The starting design was an antibody Fv that lay against a mostly helical face of the exodeoxyribonuclease 7 small subunit from Alphaproteobacteria. The structures here are models, and every effect on binding is a prediction drawn from them, not a measurement.

Target: MSETKRPEVASLSFEDALAELEQIVRGLESGQQKLEDAISAYERGAALRRHCEAKLAEAEARVAAIVEQADGGLGLRPLE

Starting Fv: VH: QVQLVQSGAEVKKPGASVKVSCKASGYTFTKSYINWMRQAPGQGLEWMGWIDTSNGLTTYADKFQGRVTFTLDTSISTAYMELSRLRSDDTAVYYCAREDYKKFEGFDYWGQGTLVTVSS VL: DVVMTQSPLSLPVTLGQPASISCRSSQSVDDFFGLIKLHWYLQKPGQSPQLLIYLVSNRASGVPDRFSGSGSGTDFTLKISRVEAEDVGVYYCMQNGFRTSTFGQGTKLEIK

HC and LC mark the binder's heavy and light chains, each numbered sequentially. At the center of the site, HC Tyr33 and Trp50 rested against target Arg26, which formed a salt bridge with HC Glu99. HC Asp52, Ser54 and Tyr101 hydrogen-bonded to target Gln23, while LC Lys37 paired with target Glu22 and HC Lys102 with target Asp16. To one side, LC Phe33 occupied a partly hydrophobic patch around target Leu18 and Cys52.

The first mutant, HC Y33F, came out behind the starting design in the prediction. The tyrosine had leaned on target Arg26, but the mutant could not be placed reliably on the target. Since phenylalanine lacks only the hydroxyl, that group probably mattered.

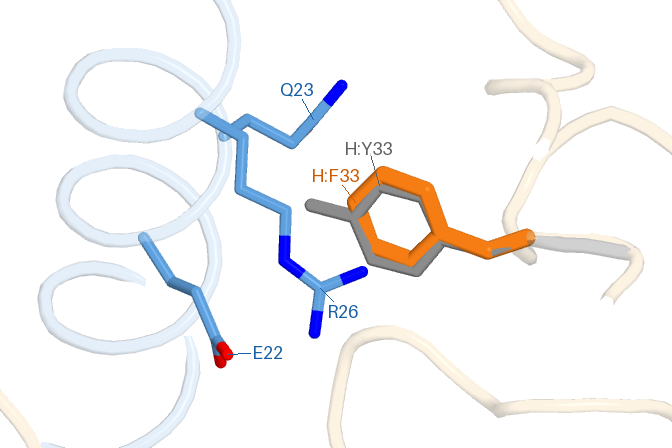
HC Y33F overlaid on the earlier pose, with the old side chain in gray, the new one in orange, and target Glu22, Gln23 and Arg26 in blue. Only one of the repeated predictions is pictured each time, with dashes for its possible hydrogen bonds; a bond that most other predictions lack is treated as absent in the text.

HC Y33T was predicted to be deleterious, and its binding mode was also uncertain. Threonine has a hydroxyl, but on a short, branched side chain, so it presumably could not replace the reach and flat surface that tyrosine offered target Arg26.

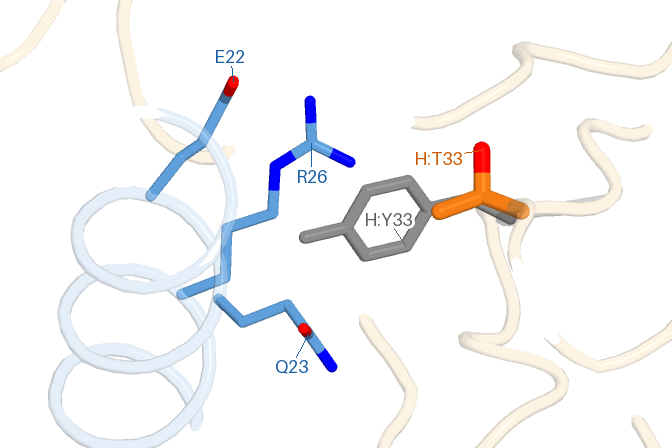
HC Y33T overlaid on the earlier pose, near target Glu22, Gln23 and Arg26.

Combining HC Y33F with HC K102F gave a poorer predicted binder. The lysine had touched target Ala19 and formed a salt bridge with Asp16, which phenylalanine cannot do. With no dependable model of the complex, and Y33F already unfavorable alone, the cost of K102F could not be separated out.

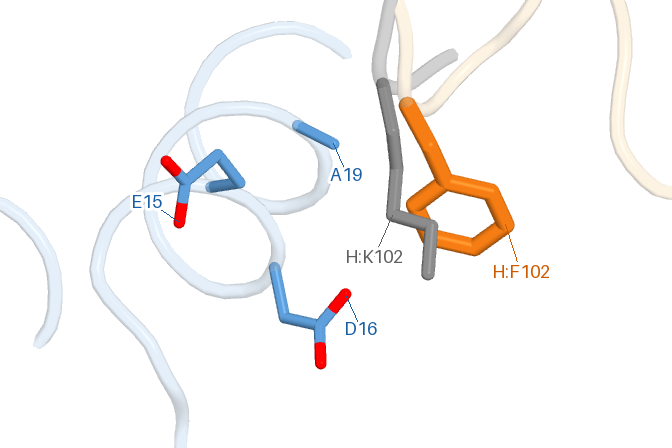
HC K102F overlaid on the earlier pose, near target Glu15, Asp16 and Ala19.

LC F33L was predicted to be neutral, so the starting design remained the incumbent, the best so far. The ring had contacted target Leu18, Leu21, Arg49, Cys52, Glu53 and Leu56. Leucine kept Leu18, Cys52 and Leu56 and picked up Phe14, suggesting that an aliphatic side chain could serve the greasy part of this patch.

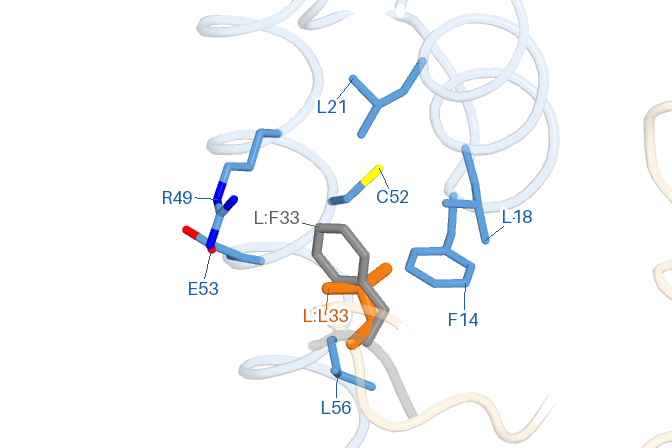
LC F33L among target Phe14, Leu18, Leu21, Arg49, Cys52, Glu53 and Leu56.

LC V29I was predicted to boost binding and became the incumbent. Neither residue made a lasting contact with the target, so the contacts did not explain the gain. The extra carbon may have helped support CDR-L1 from within.

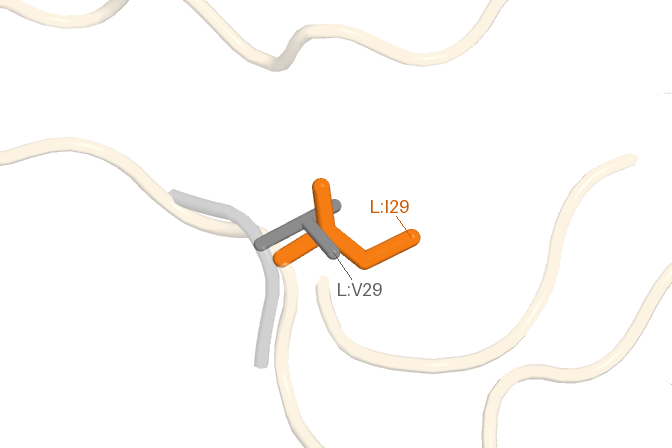
LC V29I, with no target residue close enough to draw.

HC Y101F together with LC F98S came out ahead in the prediction, and both swaps were carried forward. HC Phe101 gave up the hydrogen bond to target Gln23 but still lay against it, while LC position 98 had no steady contact before or after. Elsewhere, HC Tyr33 gained a hydrogen bond to the backbone of target Gln23, and LC Phe32 reached target Arg49. The interface may have settled more favorably, but neither swap could be credited alone.

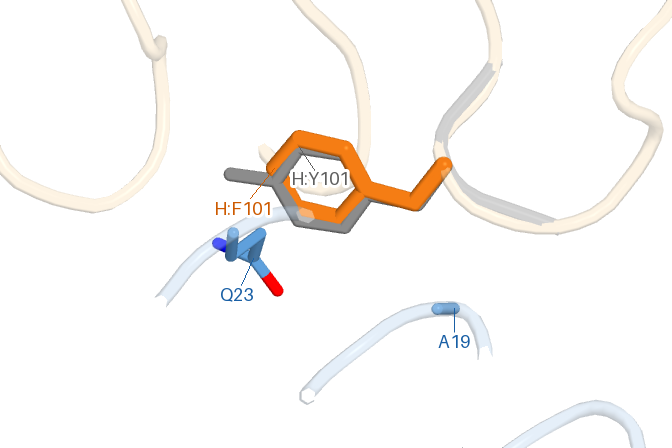
HC Y101F beside target Ala19 and Gln23.

The pairing of HC L57Q and LC F32L was predicted to diminish binding. HC Leu57 had rested on Gln33 in a target loop, whereas glutamine only grazed that residue and Gly27. LC Leu32 kept target Arg49 but lost Glu53, and the new backbone hydrogen bond from HC Tyr33 disappeared. Looser packing at either position could have been responsible.

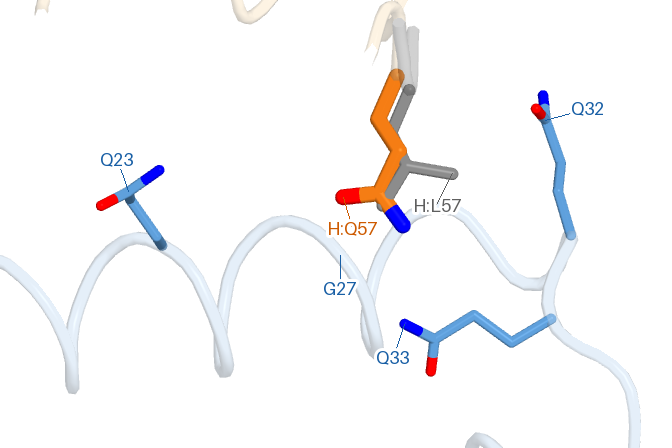
HC L57Q near target Gln23, Gly27, Gln32 and Gln33.

LC D31S was predicted to be beneficial and joined the incumbent. Neither side chain held a contact with the target, but neighboring LC Phe32 left target Arg49 and met Leu18 and Leu21, and HC Phe104 gained target Glu22. The effect therefore looked indirect. Removing a negative charge near an acidic target may have let the loop bring its ring onto the leucines.

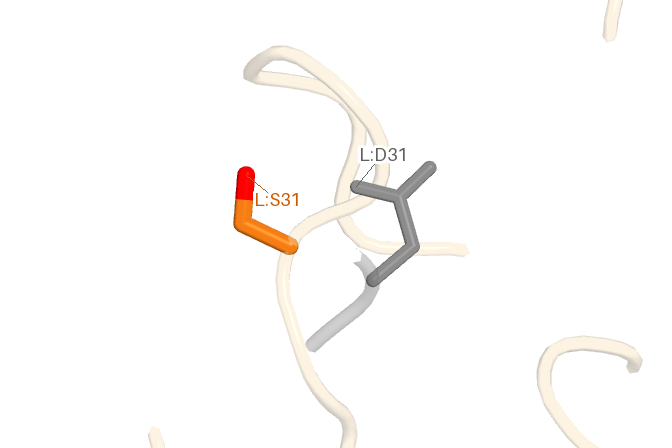
LC D31S, with no target residue near enough to be shown.

The mutant carrying HC E99Y and LC F33L was a poorer predicted binder than the incumbent. HC Tyr99 traded the salt bridge with target Arg26 for packing and a hydrogen bond with Glu22, and LC Leu33 covered less of its patch than the ring had. The backbones of LC Asn96 and Ser98 gained hydrogen bonds to target Arg26, but that arginine now also sat near the positive LC Lys37. The lost salt bridge was the likelier cause, although F33L had been neutral only in an earlier background.

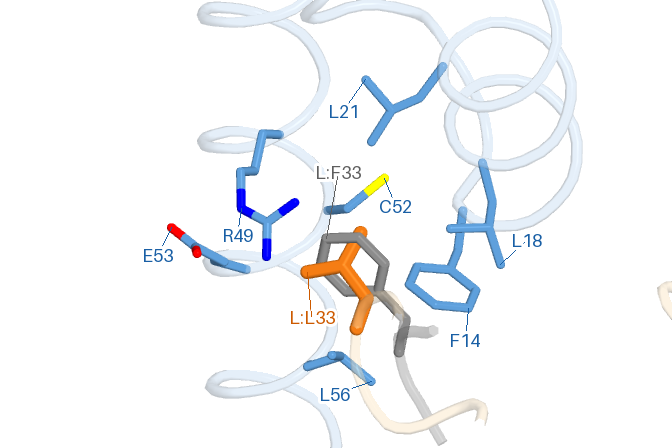
LC F33L with target Phe14, Leu18, Leu21, Arg49, Cys52, Glu53 and Leu56.

HC L57T was predicted to be tolerated, with no gain, and was not kept. Leucine's packing against target Gln33 gave way to glancing contacts with Gly27, Ser30 and Gln32, and HC Lys102 and Phe104 both lost target Ala19. Close packing at this edge appeared to be dispensable.

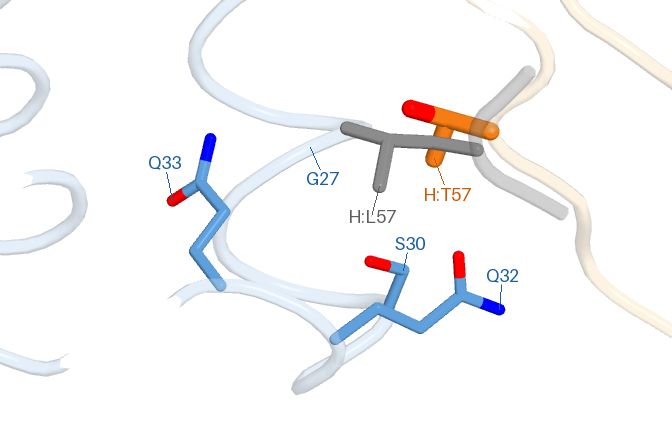
HC L57T near target Gly27, Ser30, Gln32 and Gln33.

LC F32R plus LC F33Q came out behind in the prediction. LC Arg32 left target Leu18, Leu21 and Glu22 for Val25 and a salt bridge with Glu29. LC Gln33 hydrogen-bonded to target Glu22 but retained only Leu18 from its old patch. LC Lys37 also ended up near the like charge of target Arg26. The new polar bonds apparently did not repay the lost hydrophobic burial.

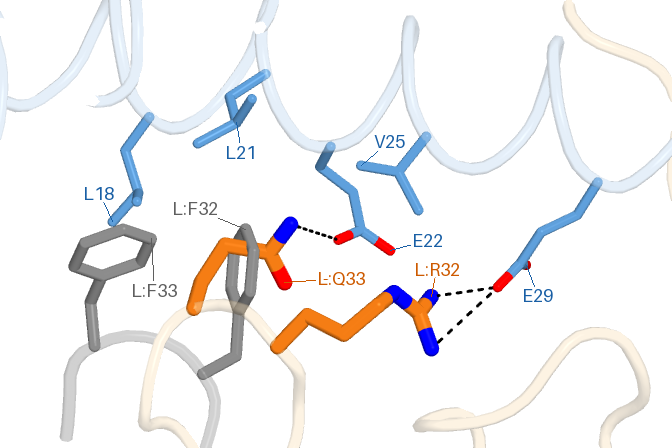
LC F32R and F33Q, with the old binder overlaid on the new pose, near target Leu18, Leu21, Glu22, Val25 and Glu29.

HC D52E with HC S54E was predicted to be damaging. Both glutamates still hydrogen-bonded to target Gln23, and the only contact lost was between LC Phe33 and target Arg49, so the contacts explained little. Longer side chains cost more to hold in place, and neighboring carboxylates repel, either of which might have contributed.

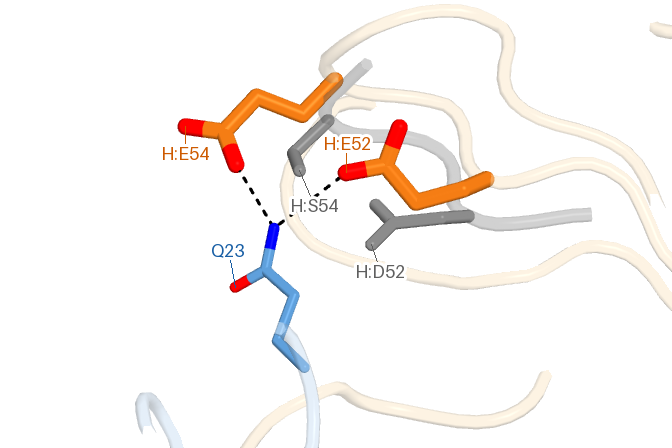
HC D52E and S54E beside target Gln23.

HC Y33D combined with LC L35V came out far behind in the prediction, and no trustworthy pose emerged. HC Tyr33 had engaged both target Arg26 and the Gln23 backbone, whereas LC Leu35 had merely brushed target Leu18. That pointed to the loss of tyrosine as the larger problem, though the swaps were not separated.

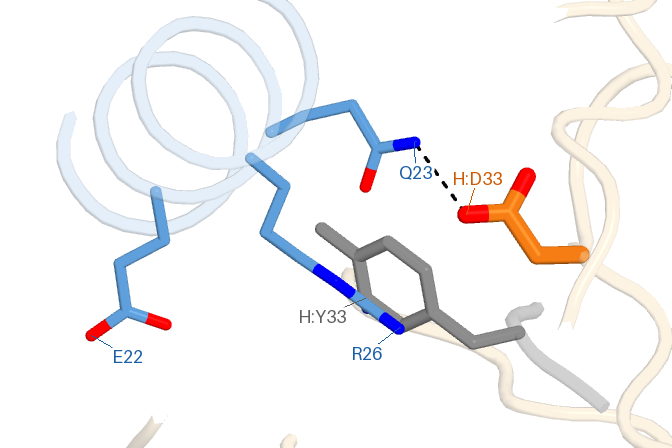
HC Y33D near target Glu22, Gln23 and Arg26.

HC Y33T, now made on the current incumbent, was predicted to diminish binding. Threonine made no stable contact, losing both the packing against target Arg26 and the bond to the Gln23 backbone. HC Phe101 picked up target Glu22 and Arg26, while HC Phe104 lost Ala19. This supported the idea that the position needed a hydroxyl held out on a ring.

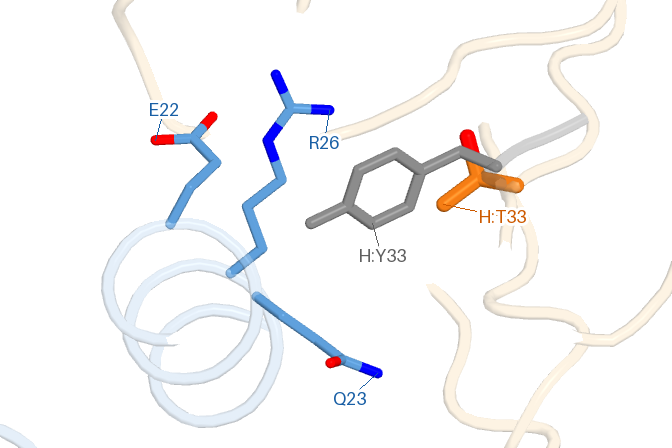
HC Y33T beside target Glu22, Gln23 and Arg26.

HC F104M came out about level in the prediction, leaving the incumbent in place. Phenylalanine had touched target Leu18, Ala19 and Glu22, and methionine kept only Leu18. HC Lys102 also lost target Ala19, and like charges drew close, HC Glu99 to target Glu22 and LC Lys37 to target Arg26. That so little followed suggested that covering target Leu18 was this position's main job.

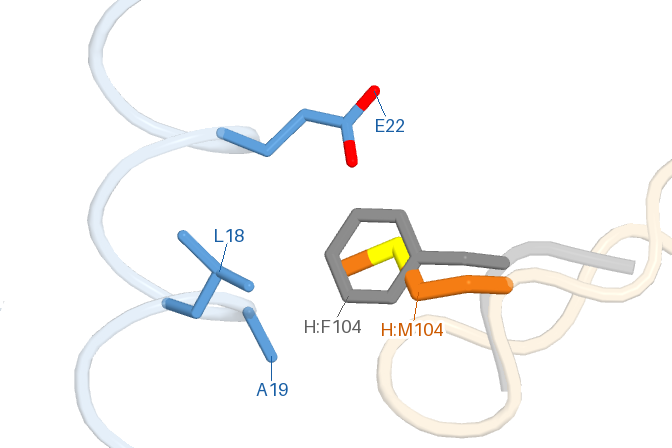
HC F104M beside target Leu18, Ala19 and Glu22.

LC F33G with LC K37Y made a far poorer predicted binder, whose placement on the target was unresolved. Glycine removed the side chain that had filled the patch around target Leu18 and Cys52, and tyrosine removed the charge that had paired with target Glu22. Either loss, or a floppier CDR-L1, could have contributed.

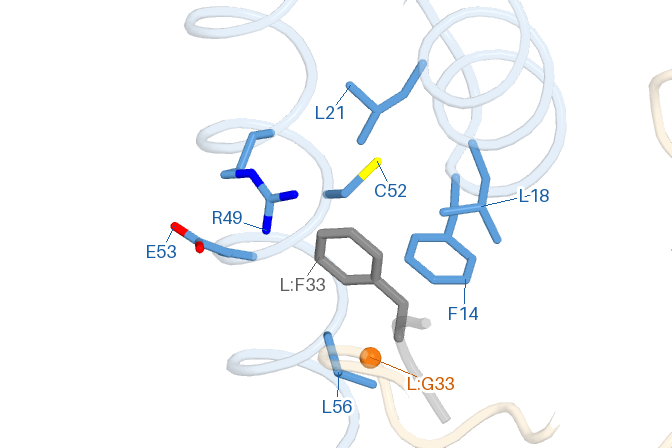
LC F33G overlaid on the earlier pose, among target Phe14, Leu18, Leu21, Arg49, Cys52, Glu53 and Leu56.

The best design overall carried HC Y101F and LC V29I, D31S and F98S. It was a far better predicted binder than the start, and its interface was modeled with confidence.

Final Fv: VH: QVQLVQSGAEVKKPGASVKVSCKASGYTFTKSYINWMRQAPGQGLEWMGWIDTSNGLTTYADKFQGRVTFTLDTSISTAYMELSRLRSDDTAVYYCAREDFKKFEGFDYWGQGTLVTVSS VL: DVVMTQSPLSLPVTLGQPASISCRSSQSIDSFFGLIKLHWYLQKPGQSPQLLIYLVSNRASGVPDRFSGSGSGTDFTLKISRVEAEDVGVYYCMQNGSRTSTFGQGTKLEIK

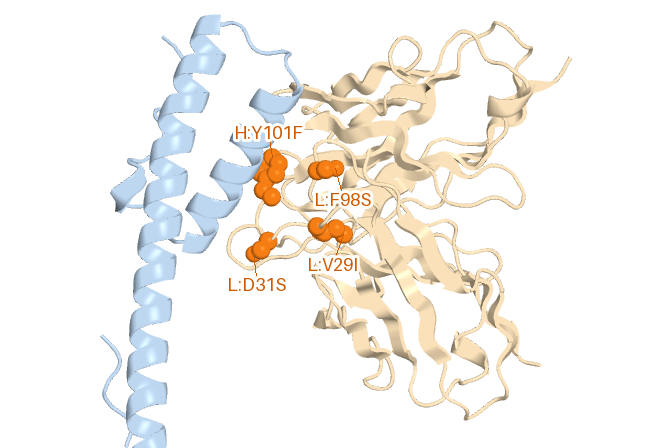
The whole final complex, with the target in pale blue, the binder in pale orange and the side chains that differ from the start as orange spheres.

For this target, the predictions favored a binder built around target Gln23 and Arg26. That meant tyrosine at HC 33, supplying both ring and hydroxyl, and short polar residues at HC 52 and 54. The favored design also matched charges, with HC Glu99 against target Arg26, LC Lys37 against target Glu22 and HC Lys102 against target Asp16, although each was changed only alongside another swap. HC Trp50, HC Thr58 and LC Arg99 made contacts too but were never varied.

Around target Leu18 and Leu21, the predictions favored large hydrophobic side chains at LC 32, LC 33 and HC 104. Phenylalanine suited all three, while leucine at LC 33 and methionine at HC 104 were tolerated as single swaps. The predicted gains came from swaps mostly outside direct contact, which left these anchors intact. The changes to avoid were replacing HC Tyr33, making the CDR-L1 phenylalanines polar or tiny, crowding glutamates around target Gln23, and trading salt bridges for aromatic bulk.